# Nanobody design against immunity protein Imm1

The target is immunity protein Imm1 from Paenibacillus.

Target sequence: MYANDFNGEIVINTESQVVEFIRNRPAFNANQFIFTFEEIGIPQLCAFVRDDYCVLYFLDSEQKGTFASYGEDNIRDETITFYENVHGAEVVLASTMVITVKQMTDACTEFFKTKTRPTCIKWMEL

Starting nanobody, numbered sequentially along the chain: QVQLQESGGGLVQPGGSLRLSCAASGRTFGALGMGWFRQAPGKGREFVASISGIGGSTDYTDSVKGRFTISRDNAKNTMYLQMNNLKPEDTATYYCARNRPFRGSRDPEDYAHWGQGTQVTVSS

Modelled complex:
């Protein structure tokens, strides 16, 4: 599996490598993880993380479309700021999309094993 | 198969404007990071601007900040570079590129797909 974060791209071959990789926080107590199997970049799992906040996106296919995580937690703020690089490129996302670090971990490990959209979290079709 | 095609280059006077276009294939276009790079004769490819697929965050090299604007129209599968107040030092071949992940990058080595380039010449 091709795995990408703020530090660049590596190849992941085991589930334990997925779990270790997603612990990295190179800047702002944040990262952006991107997982692919194919050179065309679909299917693709993207995970934003900052502090304890996570938002996931899934690119399924041209026919099936794109999905965002849907959280049930009541977060006071309407939006949460995430980052796309070590230079502080901001991405402001709706708090209703936020899931836990454990849910992110479970989703990333499921994608590694199945190569399909994780079923362990709730999704909203975009 | 991803296909990228630049257009909108040409000859302009200093202080003039051009809008470059990059047409891409596939409906997942809006979900991928995109960038503009340029290459002057005898030099390597230089980062100009990038745009993310998610949130639409932008990044620019310092020499173009405030003059160039990157944008995308996901309905048309097209990325744009609006270039204002053009200078002779902006003369180059301009390339669009697509990253595998959502994220744009300043490093040309992170881009998997490239267009063929369009020439921009800024001369009096």
């Amino acid at each position: 599996m091709y795995a990408n974060d703020f530090n660049g791209e590596i190849v992941i071959n085991t589930e334990s490598q997925v779990v270790e990789f997603i612990r990295n926080r190179p800047a702002f107590n944040a990262n952006q993880f991107i997982f692919t199997f194919e050179e065309i970049g679909i299917p693709q799992l993207c995970a934003f993380v900052r502090d304890d906040y996570c938002v996931l996106y899934f690119l399924d296919s041209e026919q099936k479309g794109t999905f965002a995580s849907y959280g049930e937690d009541n977060i006071r703020d309407e939006t949460i700021t995430f980052y796309e690089n070590v230079h502080g490129a901001e991405v402001v996302l709706a708090s209703t999309m936020v899931i836990t670090v454990k849910q992110m971990t479970d989703a990333c490990t499921e994608f590694f094993k199945t190569k399909t959209r994780p079923t362990c979290i709730k999704w909203m079709e975009l | 198969q991803v296909q990228l095609q630049e257009s909108g280059g040409g000859l302009v006077q200093p202080g003039g404007s051009l809008r470059l276009s990059c047409a891409a294939s596939g409906r997942t276009f809006g979900a991928l990071g995109m960038g503009w790079f340029r290459q002057a004769p005898g030099k390597g490819r230089e980062f100009v601007a990038s745009i993310s697929g998610i949130g639409g965050s932008t990044d620019y090299t310092d020499s173009v900040k405030g003059r160039f604007t990157i944008s995308r129209d996901n309905a048309k599968n097209t990325m744009y570079l609006q270039m204002n107040n053009l200078k002779p030092e902006d003369t180059a071949t301009y390339y669009c590129a697509r990253n595998r992940p959502f994220r744009g990058s300043r490093d040309p080595e992170d881009y998997a797909h490239w267009g063929q380039g369009t020439q921009v010449t800024v001369s009096s």

All structures and binding outcomes here are computational predictions, not measurements.

## CDR1 and CDR2

Round 1 makes the replacements T28N/S57P in the binder. T28, in CDR1, rests against target I42, and S57, in CDR2, hydrogen-bonds to target E84. The variant ranks lower than the starting design, which remains the incumbent. No reliable binding pose emerges. Proline has neither a hydroxyl nor a backbone NH to offer E84, but either replacement could be responsible.

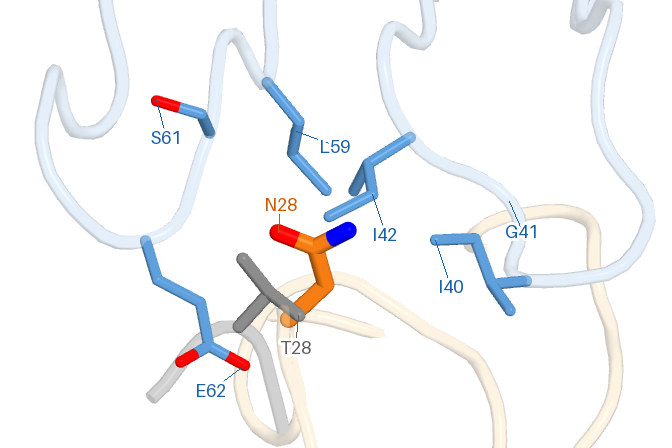
T28N superimposed on the earlier pose near target I42, S61 and E62, with the old side chain gray, the new one orange and target residues blue. The close-ups each come from a single predicted structure, whose polar contacts are dashed; some don't hold up in repeat predictions, and the text doesn't count them.

Round 2 tests L32F/I54S/R98W. Binder I54 lies against target F48 and Y57, while L32 only grazes target I40, Q44 and L59, and R98 grazes I40. The combination comes out behind in the prediction and is dropped. Its placement on the target is uncertain. Serine may cover the aromatic patch poorly, or the new rings may not fit.

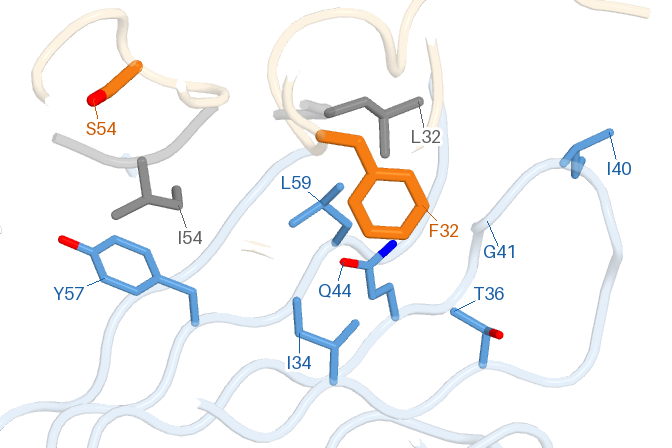
I54S and L32F superimposed on the earlier pose, with target I40, Q44, Y57 and L59.

## CDR3 and the strand around target Q44

Round 3 tries R100N. This CDR3 arginine forms salt bridges with target E9 and E39, leans on T36 and E39, and makes a backbone hydrogen bond to Q44. The replacement is predicted to destabilize the complex and is not kept. The model finds no dependable pose, plausibly because a short, neutral asparagine lacks the reach and charge that suit this acidic spot.

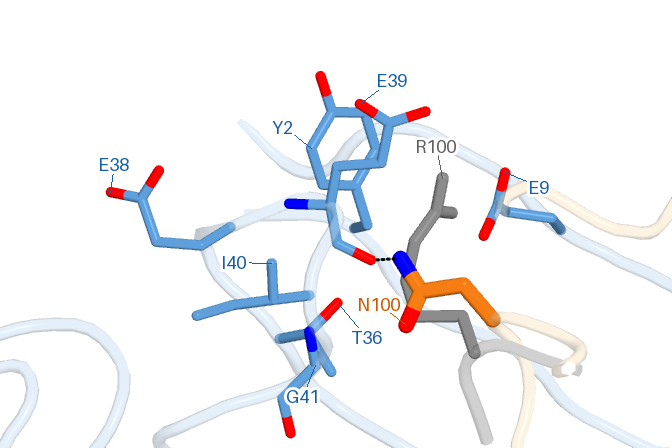
R100N beside target E9, T36 and E39.

Round 4 introduces F102M. Binder F102 sits among target I34, Q44, C46 and L59, with its backbone hydrogen-bonded to Q44. The variant ranks higher and becomes the incumbent. M102 keeps the backbone bond and the contacts with C46 and L59. Elsewhere, binder L32 settles against target L59 and R100 gains a hydrogen bond to target T36. A flexible hydrophobic chain may fit this site more comfortably than a rigid ring.

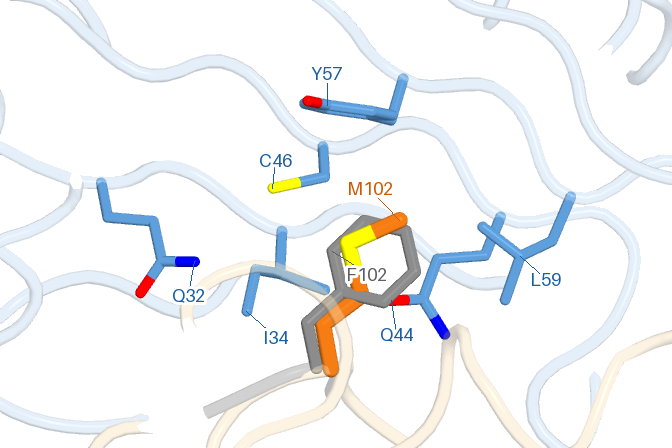
F102M among target I34, Q44, C46 and L59.

## The surface around target I42, Y57 and L59

Round 5 makes T28F, at the CDR1 threonine that touches target I42. The variant is far inferior by the score and is set aside. There is no trustworthy pose to explain why. The surrounding loop, as it stands, may be unable to seat a large ring.

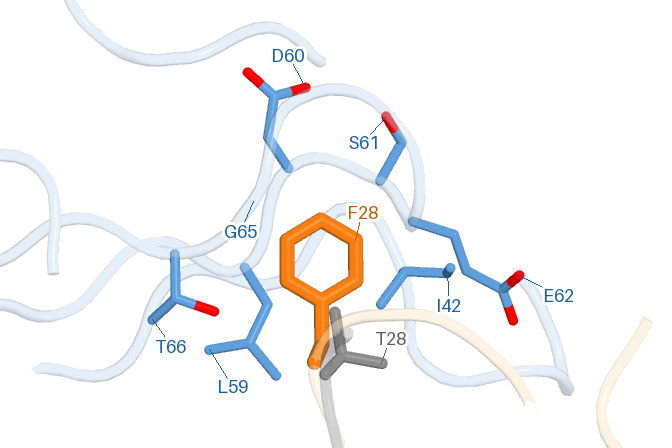
T28F superimposed on the earlier pose, near target I42, S61 and E62.

Round 6 tests I54A, where the incumbent's isoleucine contacts target Y57. The prediction puts this variant far behind, so I54 stays. The complex again lacks a credible pose. Since alanine is also nonpolar, the result suggests that this position needs bulk to reach the target's aromatic surface.

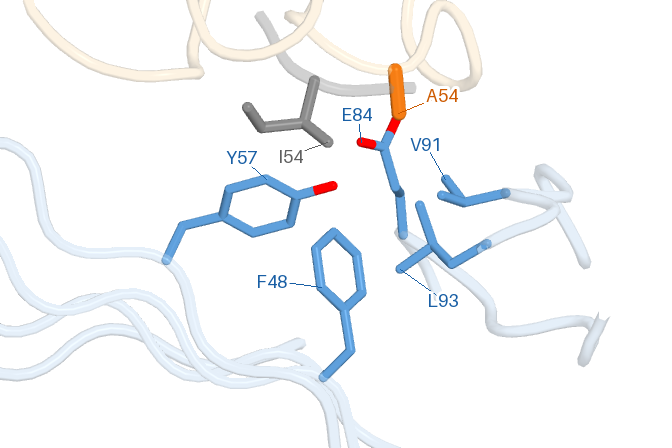
I54A facing target F48, Y57 and V91.

Round 7 combines A31Y/P101L. A31, in CDR1, touches target L59, and P101, in CDR3, touches target I34. The pair is predicted to bind much more tightly and is carried forward. Y31 spreads across target Y57, L59, T66 and L126, while L101 stays on I34. Binder I54 gains contact with target V91 and S57 a backbone hydrogen bond to E84, although R98 loses a bond to the target I40 backbone and R100 leaves T36. The tyrosine's broad coverage is an appealing explanation, but the two contributions cannot be separated.

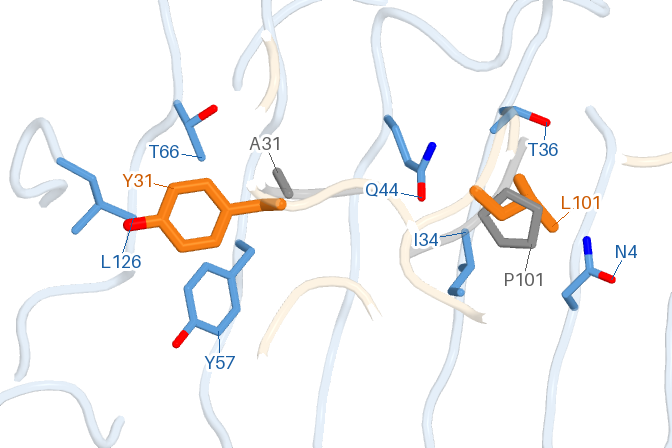
A31Y and P101L with target I34, Y57, T66 and L126.

Round 8 tries R27L/F29W/G56N. Binder R27 lies against target E62, hydrogen-bonds to the Q63 backbone and forms a salt bridge with E125. F29 has no lasting target contact, and the G56 backbone bonds to target E84. The variant ranks about level with the incumbent and is not adopted. L27 keeps only the E62 contact, and neither W29 nor N56 engages the target steadily. The binder's I54 and S57 also give up their recent gains. The lost interactions may matter little, or their loss may be offset in ways the contacts do not show.

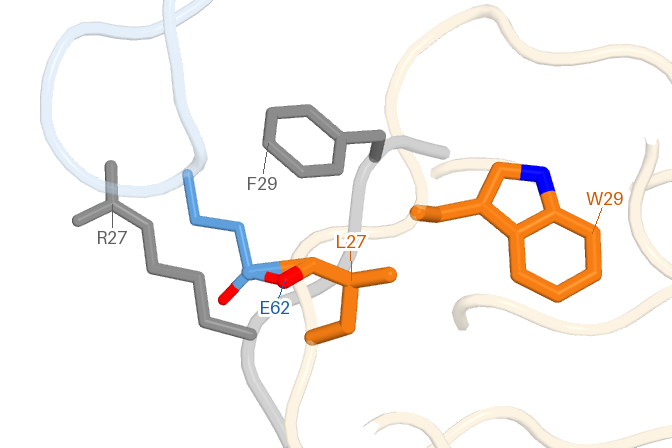
R27L and F29W near target E62, with the old binder superimposed on the new pose.

Round 9 pairs I54S/R100G. Binder I54 covers target F48, Y57 and V91, while R100 forms a salt bridge with E9, rests on I40 and bonds through its backbone to Q44. Predicted binding is much weaker, and the incumbent stands. S54 hydrogen-bonds to target E84 and still touches V91, but leaves the aromatic residues. G100 keeps the Q44 bond and adds a backbone bond with target G41. Binder R27, L101 and M102 also lose contacts. The new hydrogen bonds apparently cannot make up for the lost packing and charge pairing.

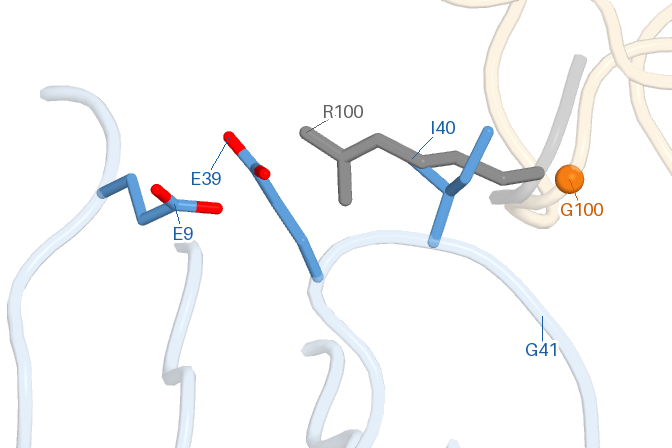
R100G beside target E9, E39, I40 and G41.

Round 10 makes L32G, removing a CDR1 side chain that contacts target L59. The prediction is essentially unchanged, and L32 is retained. G32 makes no stable contact, and binder R103 loses a bond to the target D5 backbone. Binder T28 now touches L59, which may compensate for the missing leucine.

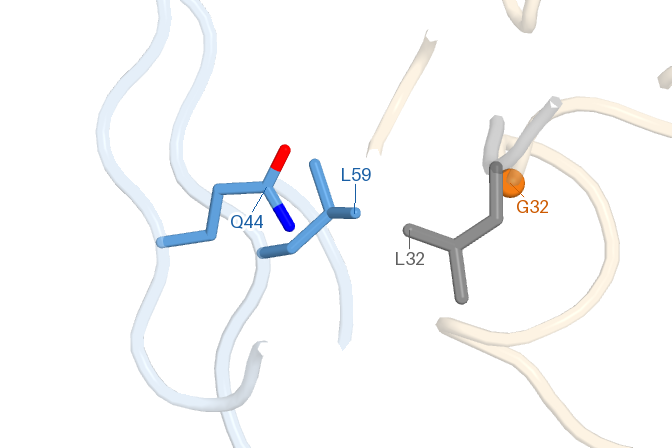
L32G near target Q44 and L59.

## Target E84 and the loop around E62

Round 11 tests S57N. Binder S57 lies against target E84 and bonds to it through the backbone. The replacement is predicted to stabilize the complex, giving a new incumbent. N57 hydrogen-bonds to target E84 and the E90 backbone and touches A89, while binder I54 loses contact with V91. The amide probably reaches polar partners that are too distant for serine.

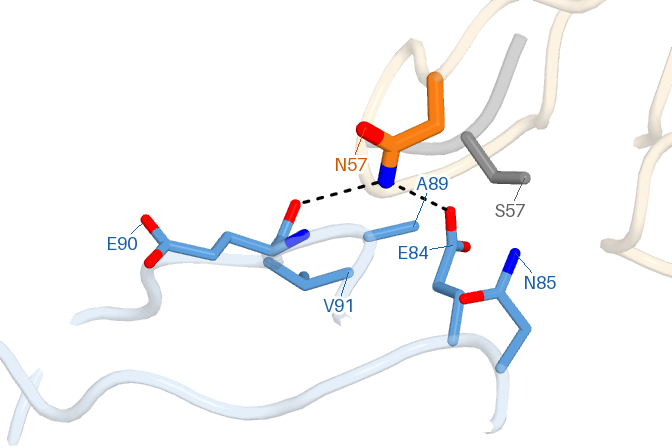
S57N among target E84, A89 and E90.

Round 12 applies N57S/R100N. Binder N57 engages target E84, A89 and E90, and R100 engages E9, I40 and Q44. This variant is inferior by the score and is discarded. S57 returns to its earlier E84 contacts. N100 keeps I40 and Q44 and bonds to the target E39 backbone, but the E9 salt bridge is gone, as is a contact between binder T28 and target E62. Each replacement goes against an earlier single-position comparison, so both may contribute.

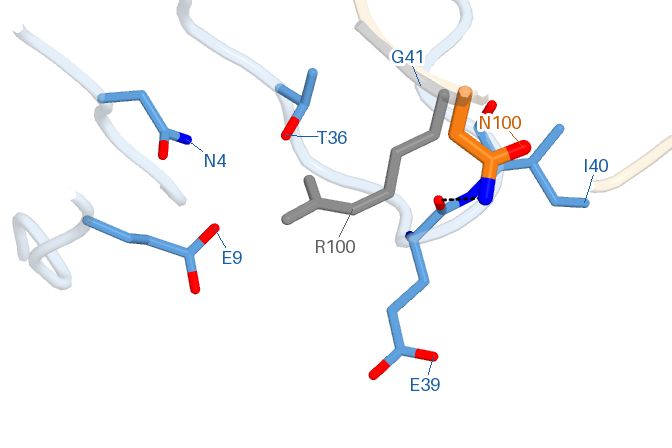
R100N with target E9, E39 and I40.

Round 13 combines T28F/L32Y/G55V. Binder T28 now touches and hydrogen-bonds to target E62, L32 contacts L59, and G55 only skims E84, E90 and V91. The variant comes out ahead in the prediction, and all three replacements are kept. The pose shifts: F28 lies across target I42, S61 and E62, Y32 bonds to the I40 backbone, and V55 meets Y57 and L93. Binder R27 trades backbone-mediated bonds for a salt bridge with target E62, and Y31 leaves L126 for I42 and the D60 backbone.

Added hydrophobic coverage may explain the gain, though no single replacement can be credited. T28F fared badly alone in round 5, so its effect probably depends on the neighboring residues and the pose.

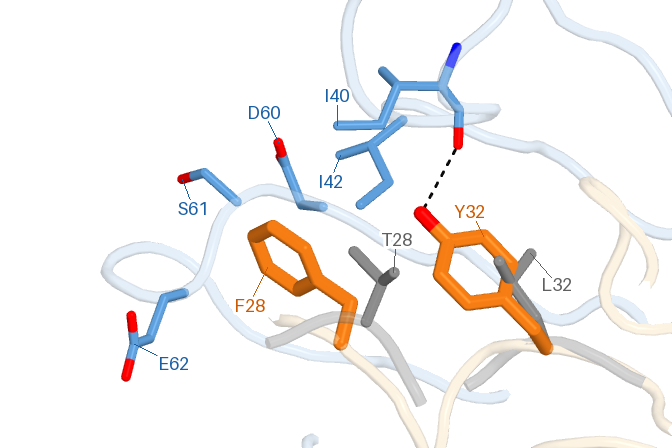
T28F and L32Y near target I40, I42, S61 and E62, with the old binder superimposed on the new pose.

Round 14 tries S52G, at a CDR2 serine that just brushes target E84. The variant ranks lower, so the serine stays. G52 has no persistent contact, binder D59 comes close to the like-charged target E84, and M102 exchanges target F48 for Q44. Serine may help indirectly, by holding the loop in a shape that keeps the acids apart.

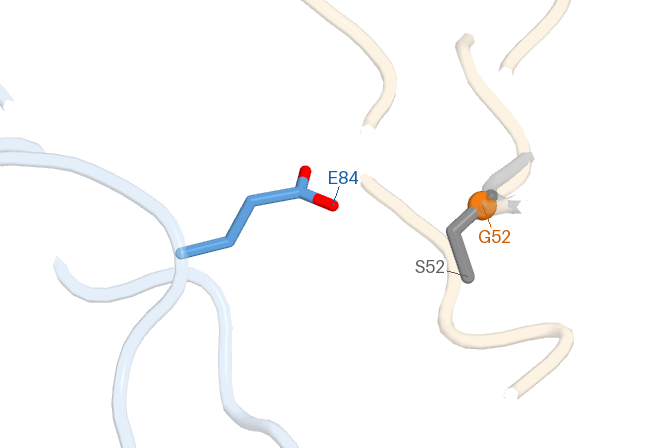
S52G near target E84.

Round 15 makes N57Y in the binder, where the asparagine hydrogen-bonds to target E84 and touches V91. It is predicted to destabilize the complex greatly and is rejected. The new tyrosine contacts target A89 instead. In CDR1, R27 loses its salt bridge with target E62, and Y31 loses I42 and the D60 backbone. The ring seems too large to preserve the E84 bond and may displace the binder.

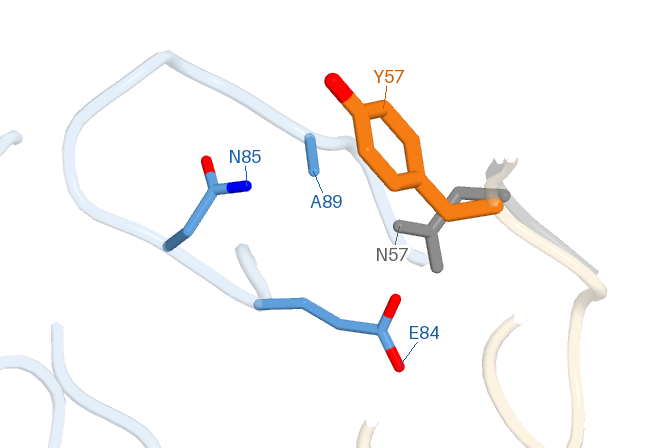
N57Y near target E84, N85 and A89, with the old binder superimposed on the new pose.

## CDR3 beside target I34 and E84

Round 16 tests L101N. Binder L101 rests against target N4 and I34. The variant is predicted to bind more weakly, leaving the incumbent in place. N101 retains only I34, and binder I54 loses target T66, despite new contacts from N57 to E84 and from R103 to D5. A polar amide is probably a poorer partner than leucine for the nonpolar I34.

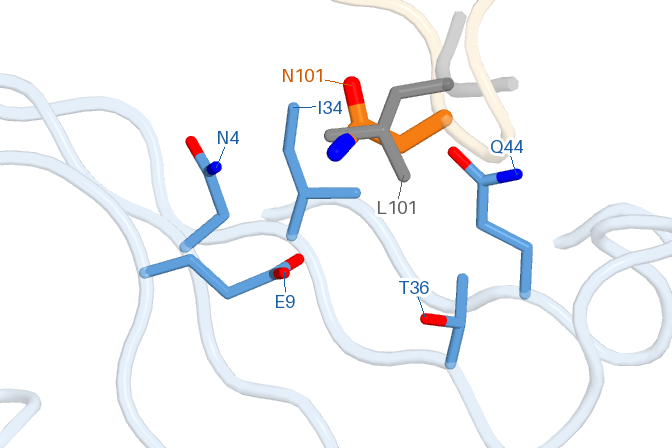
L101N with target N4, I34 and T36.

Round 17 introduces F28H/N57H/G104R. Binder F28 covers target I42, S61 and E62, N57 engages E84 and V91, and G104, in CDR3, is only marginally in contact with E84. The combination ranks far lower and is not carried forward. H28 keeps the ring's contacts and adds a bond to the target E62 backbone. R104 forms a salt bridge with E84 and bonds to the E90 backbone. However, H57 keeps only V91, binder D59 loses target N85 and A89, and M102 loses F48. The new polar contacts may come at the expense of the CDR2 fit, though the cause is not isolated.

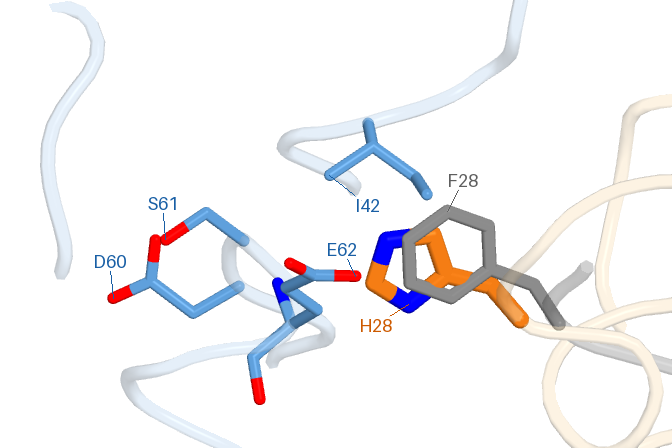
F28H against target I42, S61 and E62.

Round 18 makes G104S alone, at the same glycine beside target E84. The variant falls behind in the prediction, and G104 is retained. S104 does hydrogen-bond to E84, so the contacts do not explain the decline. The loop may need a backbone conformation that glycine adopts more easily.

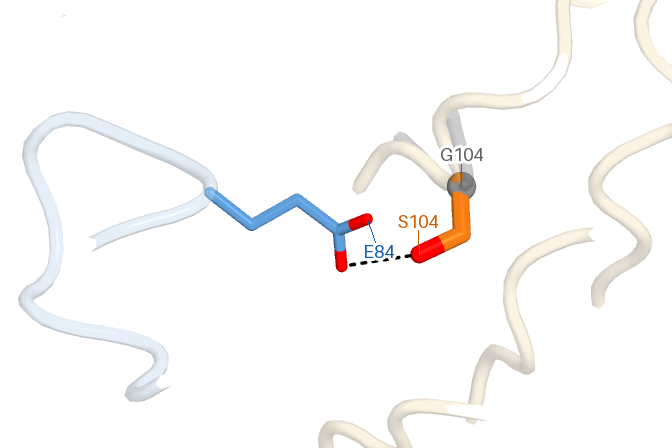
G104S beside target E84.

## The complete interface

The best design overall comes from round 13 and carries T28F/A31Y/L32Y/G55V/S57N/P101L/F102M. It ranks far higher than the starting nanobody, and its interface is predicted with confidence.

Final sequence: QVQLQESGGGLVQPGGSLRLSCAASGRFFGYYGMGWFRQAPGKGREFVASISGIVGNTDYTDSVKGRFTISRDNAKNTMYLQMNNLKPEDTATYYCARNRLMRGSRDPEDYAHWGQGTQVTVSS

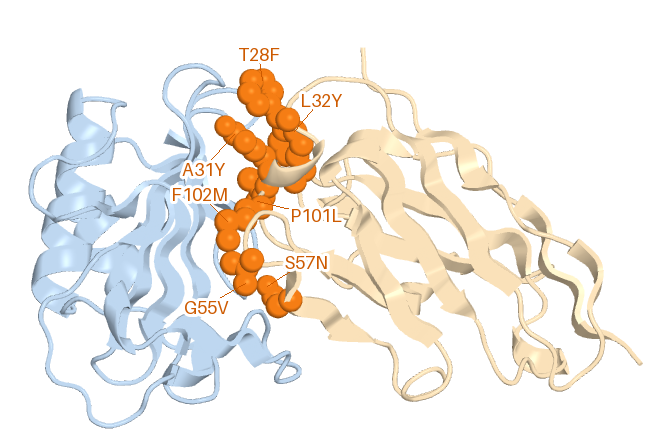
The whole final complex, with the target pale blue, the binder pale orange and side chains that differ from the start as orange spheres.

The predictions favor broad hydrophobic coverage of the target's strands. Binder M102 supplies a flexible chain against target C46, F48, Y57 and L59, and L101 covers I34. A bulky nonpolar residue at binder position 54, supported by V55, covers target Y57 and its neighbors. In CDR1, F28 and Y31 lay rings around target I42 and Y32 bonds to the I40 backbone, though these aromatics ranked higher only as parts of combinations.

Around that core, the models prefer well-placed polar groups: a compact amide at binder position 57 for target E84, and arginine at 100 near the acidic E9 and E39. The backbones of binder residues 100 and 102 bond to target Q44, while the unvaried R103 spans target D5, Q32, I34 and E84.

The predictions disfavor small residues at binder position 54, short neutral ones at 100, a ring at 57, a polar amide at 101, and replacing S52 with glycine or G104 with a side chain. An added hydrogen bond or salt bridge to target E84 is not enough by itself, since several variants gain one and still rank lower.